Q: What is the target?

A: A bacterial VapC family toxin, from a type II toxin-antitoxin system.

Q: Here are the sequences.

Target: MRRPPASLERRVKVCIEANEPVAMSAVVYAEIRSGIAIAGNPQRHVESFGRLRAWLPVDDWTVEAAEAYTDICAALKPTGNLIGAMDMLIAAHALALGATLVTNNEKEFGRVPGLKVENWTK

Starting minibinder: SMTEEERRERQRRKVEALRKVMLEELREWRAAGMSKEELRRRFKREVMALKYAPPPLPLFVPEPSLSKISDEELERVAEEVFERLMAE

Backbone model:
């Protein structure tokens, strides 16, 4: 498959047409790309990731994300509600951008104050 | 933080973008030989399924998202777009 599923492709096109495109965090990029590298760079996976990159920009992780990260730590650590380390970085990035995070992992990300989370399987 | 006025303007832009994208798809389906009856049936199905678009990875989406559109409004938009195609 060279393109996302029809419904996802359609939502992405709407965002592009509205001049407000979707993106992935550089942290998500790192998670996916490192997983491929650990598996020995199988050609199928490398090509599949390349097709994804053709339509999906990557947002660099910034100092603004780092500031948001400190806020998340301060909010969650005292209550014992920390989430996974990589998820913390992703959540901080979304907060810094003022973006909605689309994920199937509502349980983890829902703990982050002020983060708008949507699950598109519903 | 986004004002309510900014949010409404972005929502209007997102809905107008939806109309444009869906109209283009309908034109493509018609050019491919799909009958009027099949166009209507498929289009309604595809528009109502828009909210079921799971990505293979976490995504950032600018606010507000299309998920905020009610099913009633989405049906209304779909009917408007279909009638626009028929008026061509």
């Amino acid at each position: 498959m060279r393109r996302p599923p029809a419904s996802l492709e359609r939502r992405v096109k709407v965002c592009i047409e509205a001049n407000e495109p979707v993106a992935m965090s550089a942290v998500v990029y790192a998670e996916i790309r490192s997983g491929i590298a650990i598996a020995g760079n199988p050609q199928r996976h490398v090509e599949s990731f390349g097709r994804l990159r053709a339509w999906l920009p990557v947002d660099d992780w910034t100092v603004e994300a780092a500031e948001a990260y400190t806020d998340i730590c301060a909010a969650l650590k005292p209550t014992g509600n920390l989430i996974g380390a990589m998820d913390m970085l992703i959540a901080a990035h979304a907060l810094a951008l003022g973006a909605t995070l689309v994920t199937n992992n509502e349980k983890e990300f829902g703990r982050v104050p002020g983060l708008k989370v949507e699950n598109w399987t519903k | 933080s986004m004002t309510e006025e900014e949010r409404r303007e972005r929502q209007r832009r997102k809905v107008e973008a939806l109309r444009k994208v869906m109209l283009e798809e309908l034109r493509e389906w018609r050019a491919a030989g799909m009958s009027k009856e099949e166009l209507r049936r498929r289009f309604k199905r595809e528009v109502m399924a828009l909210k079921y678009a799971p990505p293979p990875l976490p995504l950032f989406v600018p606010e507000p998202s299309l998920s905020k559109i009610s099913d009633e409004e989405l049906e209304r938009v779909a009917e408007e777009v279909f009638e626009r195609l028929m008026a061509e």

Where is the site?

A: Two binder helices meet the target helix running through Arg10, Arg11 and Val14. An extended binder segment follows the target's strand at Thr100 to Val102, near its Trp120. All structures and binding effects here are predicted, not measured. Mutations are in the binder, each mutant building on the baseline, the best design so far.

Q: Will tyrosine in place of Ala53, with methionine in place of Glu63, let the binder engage more strongly?

A: No, far less strongly, by prediction. Ala53 nestles against target Ser7 and Leu8, and Glu63 hydrogen-bonds to target Thr100. Tyrosine may crowd the first spot, and methionine cannot replace that bond. No reliable pose emerges.

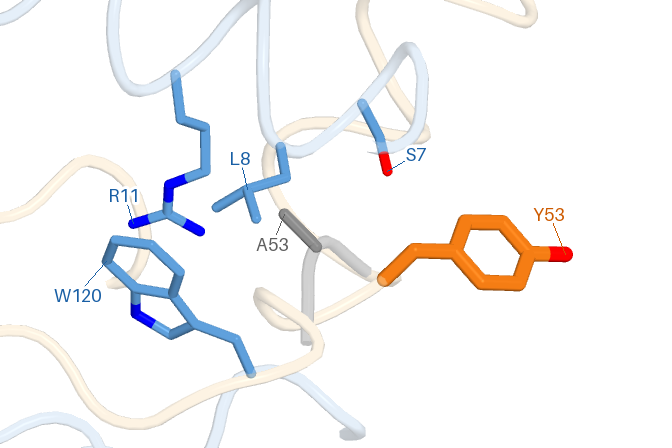
Tyrosine in place of Ala53, overlaid on the baseline pose near target Ser7, Leu8 and Trp120, with the old side chain gray, the new orange and target residues blue. These views use one predicted model apiece and draw its polar contacts as dashes; the text follows the consensus of the predictions, so the two can differ.

Q: Where does a mutant with proline in place of Ala53 and serine in place of Pro64 land against the baseline?

A: Far below it, as modelled. Ala53 shares a backbone hydrogen bond with target Trp120, while Pro64 has no steady partner. The mutant's placement is uncertain, leaving the cause open.

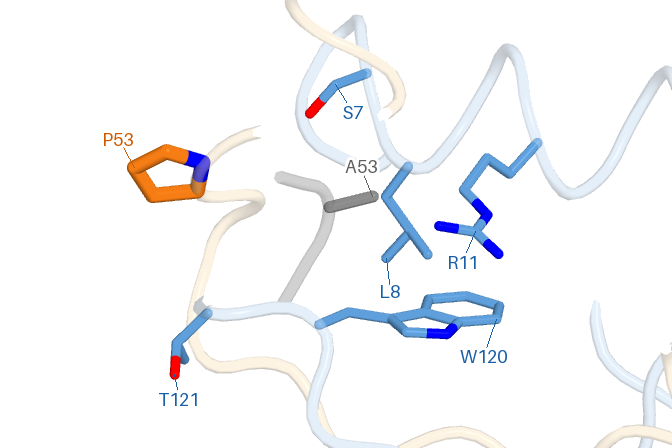
Proline in place of Ala53, overlaid on the baseline pose near target Ser7, Leu8 and Trp120.

Q: Does valine in place of Pro55, with serine in place of Pro64, outperform the baseline?

A: No, it is predicted to underperform badly. Position 55 trades target Leu8 for Trp120 and a backbone hydrogen bond to Asn104. Ser64 only grazes the target, and binder Glu63 loses its bond to target Thr100, perhaps because that loop loosens.

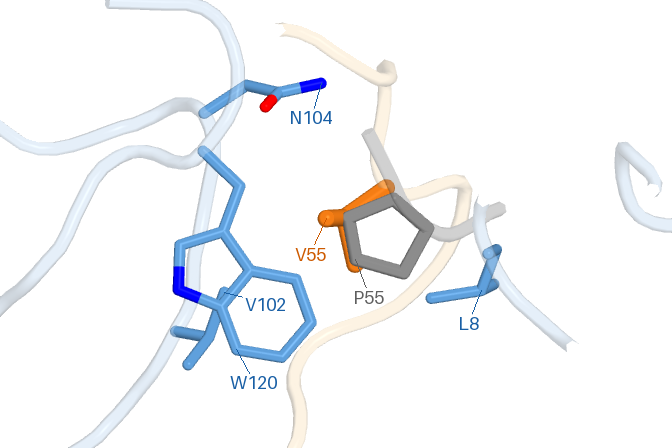
Valine in place of Pro55, with target Leu8, Val102, Asn104 and Trp120.

Q: Are aspartate in place of Glu46, tyrosines in place of Ser65 and Leu66, and valine in place of Ser67 likely to strengthen binding?

A: No, they are expected to weaken it greatly, with no dependable pose. Glu46 pairs with target Arg10, and both serines hydrogen-bond to target Glu118. Shortening the acid and replacing those small polar residues may disrupt both sites.

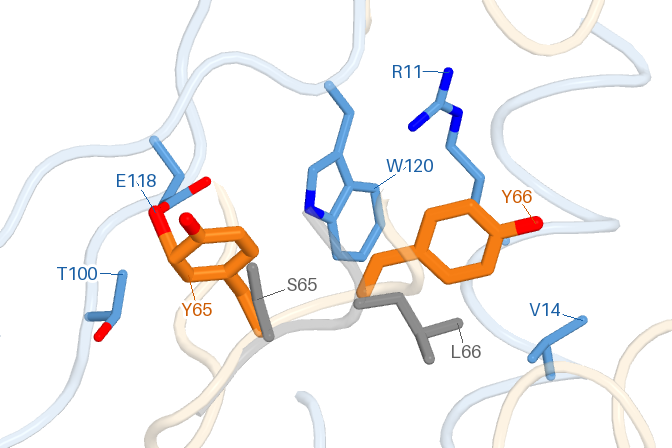
Tyrosines in place of Ser65 and Leu66, with target Arg11, Val14 and Glu118.

Q: If we introduce isoleucine in place of Lys14, leucine in place of Tyr52, lysine in place of Leu59 and histidine in place of Phe60, should the binder improve?

A: No, expect a steep decline and no settled pose. Lys14's salt bridge to target Glu20 becomes impossible. Leu59 and Phe60 meet target leucines 56, 97 and 101, which probably suit polar replacements poorly.

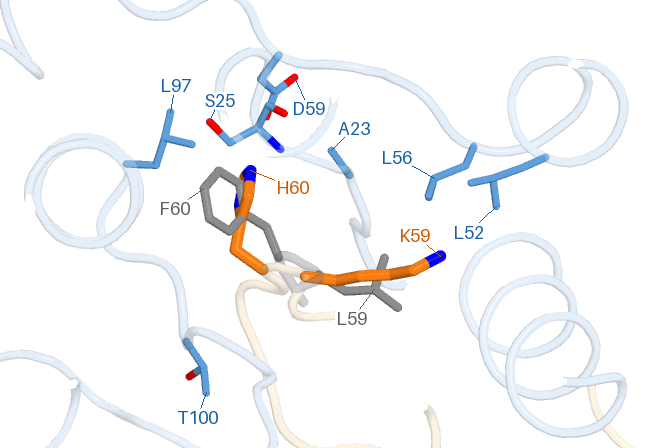
Lysine in place of Leu59 and histidine in place of Phe60, with target Ala23, Leu56 and Leu97.

Q: Suppose we have threonine in place of Leu50 and phenylalanine in place of Leu57. Is this a poorer binder?

A: No, it is predicted to be about as good, so the baseline stays. Thr50 adds hydrogen bonds to target Arg10 and Arg11, and Phe57 fills much the same hydrophobic patch as leucine. Binder Ala53 loses its backbone bond to target Trp120, possibly offsetting the gains.

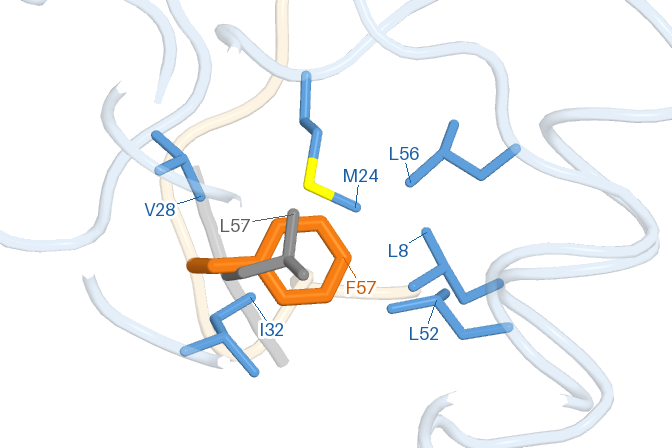
Phenylalanine in place of Leu57, with target Val28, Ile32, Leu52 and Leu56.

Q: Will valine in place of Ala17, proline in place of Lys20, methionine in place of Tyr52 and arginine in place of Glu63 strengthen engagement?

A: No, predicted engagement is far weaker, without a clear pose. Lys20 forms a salt bridge with target Glu17. Proline removes that charge and may kink the helix, though any of these mutations could contribute.

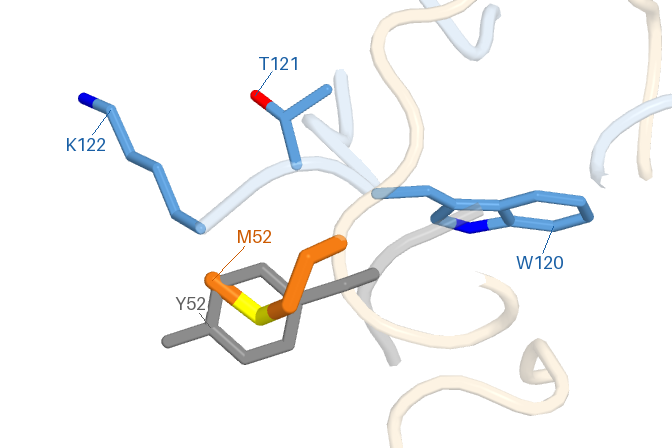
Methionine in place of Tyr52, with target Trp120, Thr121 and Lys122.

Q: Where does proline in place of Ala53, with alanine in place of Pro62, land?

A: Far below the baseline, as computed. The original residues touch target Ser7 and Leu8, and Glu20 and Pro21, respectively. The mutant cannot be placed reliably, so contacts offer no explanation.

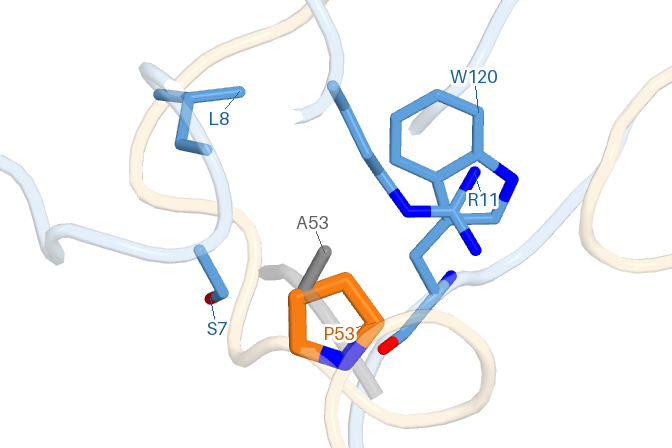
Proline in place of Ala53, with target Ser7, Leu8, Arg11 and Trp120.

Q: Does a mutant with aspartate in place of Lys14 and arginines in place of Lys20, Glu46 and Phe60 outperform the baseline?

A: No, it underperforms severely in prediction, with no trustworthy pose. The charge reversals at 14 and 46 could turn salt bridges with target Glu20 and Arg10 into repulsions. Arg60 also brings charge to a largely hydrophobic site.

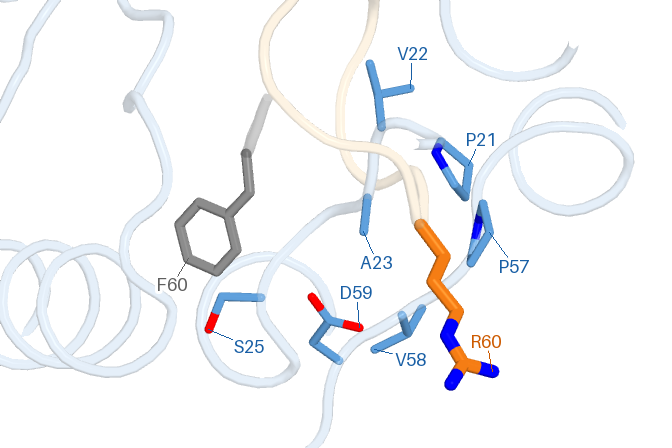
Arginine in place of Phe60, overlaid on the baseline pose near target Ala23, Ser25 and Asp59.

Q: Is alanine in place of Glu46, with arginine in place of Lys51, likely to strengthen binding?

A: No, predicted binding is much weaker. Position 51 only brushes the target either way. Ala46 loses the salt bridge to target Arg10, and binder Met22 leaves that arginine too, making this site the likelier cause.

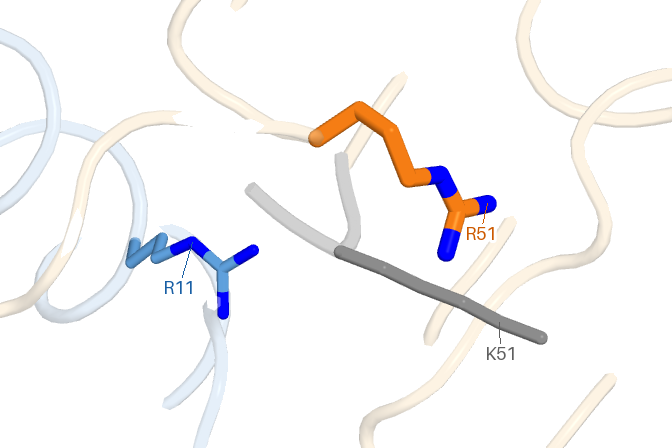
Arginine in place of Lys51, with target Arg11.

Q: With alanine in place of Arg10 and asparagine in place of Ala17, should we expect improvement?

A: No, expect a large decline, with the pose unresolved. Binder Arg10's salt bridge to target Glu20 is removed. Ala17 sits against target Val14 and Ala18, where a larger, polar group may fit badly.

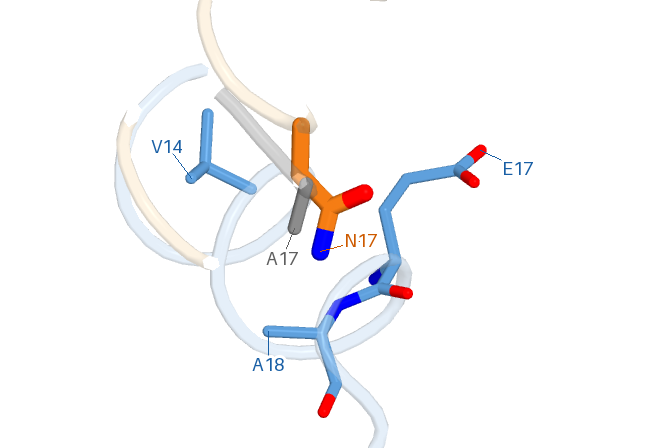
Asparagine in place of Ala17, with target Val14, Glu17 and Ala18.

Q: Suppose we have arginine in place of Val21 and tyrosine in place of Leu50. Is binding poorer?

A: Yes, much poorer as modelled, and no firm pose appears. Val21 touches target Lys13 and Val14, and Leu50 lies along target Arg10 and Arg11. Added bulk, and positive charge beside that lysine, may push the helices apart.

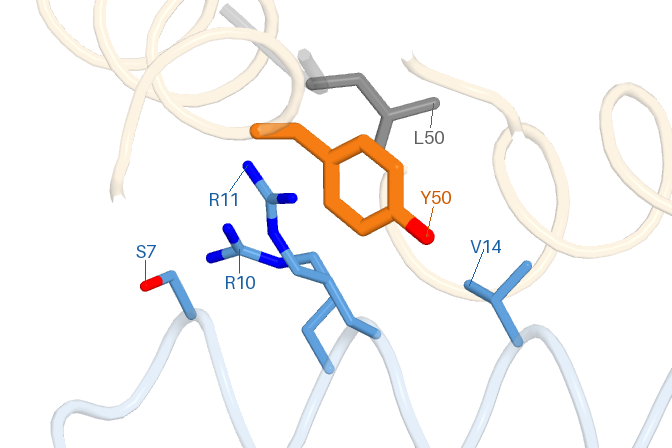
Tyrosine in place of Leu50, with target Arg10, Arg11 and Val14.

Q: Will glutamine in place of Ala17 and arginine in place of Tyr52 give stronger engagement?

A: No, predictions make it far weaker, with an uncertain pose. Glutamine may overfill alanine's space beside target Val14, and arginine puts a like charge where tyrosine rests against target Lys122.

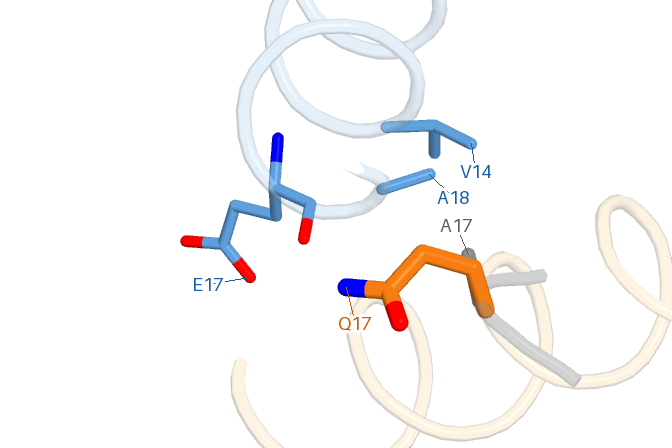
Glutamine in place of Ala17, with target Val14, Glu17 and Ala18.

Q: Where do threonine in place of Leu50, valine in place of Pro55, alanine in place of Pro62 and isoleucine in place of Val77 land together?

A: Above the baseline in prediction, and all four carry forward. Thr50 hydrogen-bonds to target Arg10 and Arg11. Val55 reaches target Thr103 and Trp120, its backbone bonding to Asn104. Ala62 keeps target Pro21, and Ile77 has no steady contact. The first three also appear in mutants that bring no gain, so the combination seems to matter.

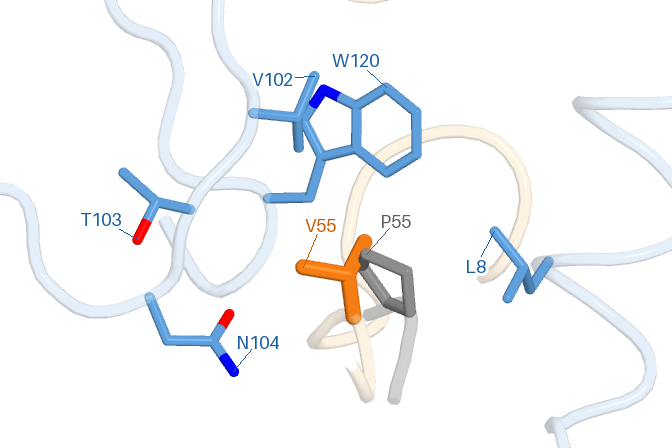
Valine in place of Pro55, with target Val102, Thr103, Asn104 and Trp120.

Q: Does a mutant with isoleucine in place of Lys14, glutamate in place of Leu57, proline in place of Phe60 and serine in place of Val61 outperform this baseline?

A: No, it falls far short computationally, with no convincing pose. Three hydrophobic anchors change at once. Proline also lacks a backbone NH, which probably disturbs the pairing with target Ala23.

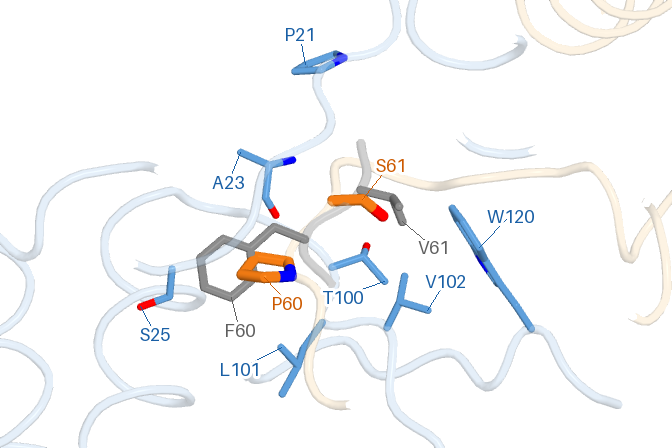
Proline in place of Phe60 and serine in place of Val61, with target Ala23, Leu101 and Val102.

Q: Are valine in place of Ala49, phenylalanine in place of Leu57, histidine in place of Phe60 and threonine in place of Ser67 likely to strengthen binding?

A: No, they are predicted to weaken it. His60 gains a hydrogen bond to target Asp59 but leaves Ala94, Ala99 and Leu101. Thr67 loses bonds to target Glu118 and Trp120. These losses may outweigh Phe57's broader contact, while position 49 remains peripheral.

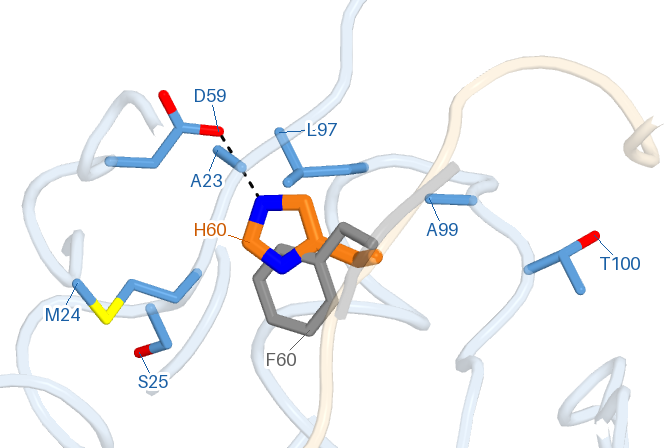
Histidine in place of Phe60, with target Ala23, Asp59, Leu97 and Ala99.

Q: If we introduce proline in place of Ala53 and phenylalanine in place of Leu57, should the binder improve?

A: Yes, improvement is expected, and both join the baseline. Pro53 exchanges a backbone bond for close contact with target Ser7, Leu8 and Trp120. Phe57 extends its patch to target Met1 and Leu52. Added nonpolar contact may help, though the earlier Pro53 mutants suggest context matters.

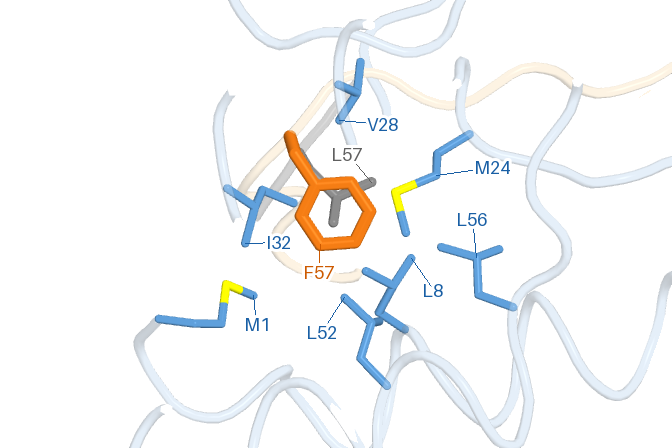
Phenylalanine in place of Leu57, with target Met1, Val28, Ile32 and Leu52.

Q: Suppose we have isoleucine in place of Lys14, alanines in place of Thr50 and Pro53, and asparagine in place of Tyr52. Is binding poorer?

A: Yes, far poorer by prediction. Ala50 loses the hydrogen bond to target Arg10, and the other three now only skim the surface. Smaller side chains probably leave gaps around target Leu8, Trp120 and Lys122.

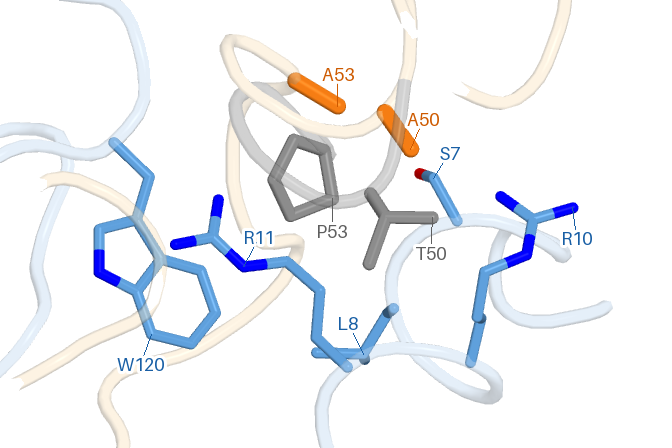
Alanines in place of Thr50 and Pro53, with target Leu8, Arg10, Arg11 and Trp120.

Q: Will valine in place of Pro53, with phenylalanine in place of Lys68, let the binder engage more strongly?

A: Yes, more strongly as modelled, and both are kept. Val53 retains proline's contacts, adds target Arg11 and restores the backbone bond to Trp120. Position 68 has no steady partner either way, so valine is the likelier contributor, though it is not isolated.

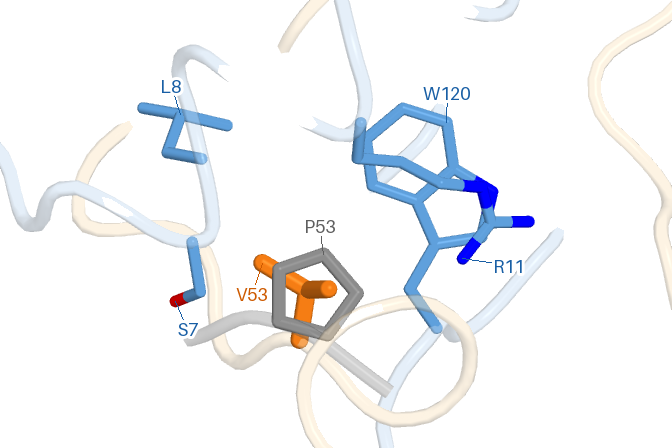
Valine in place of Pro53, with target Ser7, Leu8, Arg11 and Trp120.

Q: Which design is best overall?

A: That last mutant, predicted to bind far better than the start, with a confidently modelled interface. It carries Thr50, Val53, Val55, Phe57, Ala62, Phe68 and Ile77.

Final sequence: SMTEEERRERQRRKVEALRKVMLEELREWRAAGMSKEELRRRFKREVMATKYVPVPFPLFVAEPSLSFISDEELERIAEEVFERLMAE

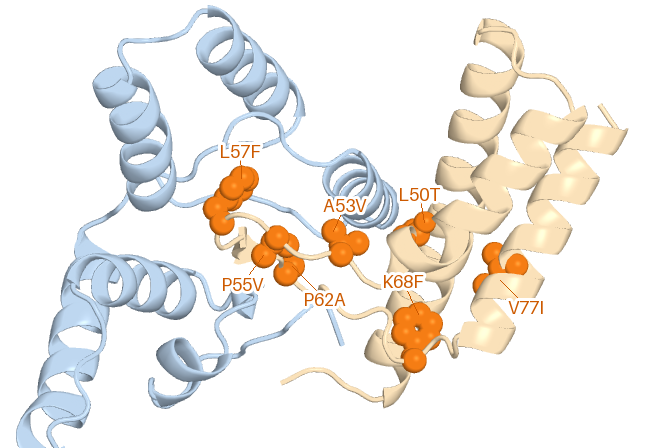
The final complex, target pale blue and binder pale orange, with side chains that differ from the start as orange spheres.

Q: What does this target want from a binder?

A: The predictions favor a hydrophobic extended segment: valines at 53 and 55 by target Trp120, phenylalanine at 57 against target Val28 and Ile32, and Leu59, Phe60 and Val61 pairing backbones with target Val102, Ala23 and Thr100.

On the helices, they favor complementary charges: binder Arg10 and Lys20 facing target Glu20 and Glu17, and binder Glu25 and Glu46 facing target Arg10, with threonine at 50 nearby. Binder positions 17 and 21 appear to want compact, nonpolar side chains.

They disfavor mutants that remove or reverse these charges, crowd the helix contact, replace Tyr52 or Pro64, or put polar residues at 57 and 59 to 61. Since every mutant combines mutations, these preferences are inferences.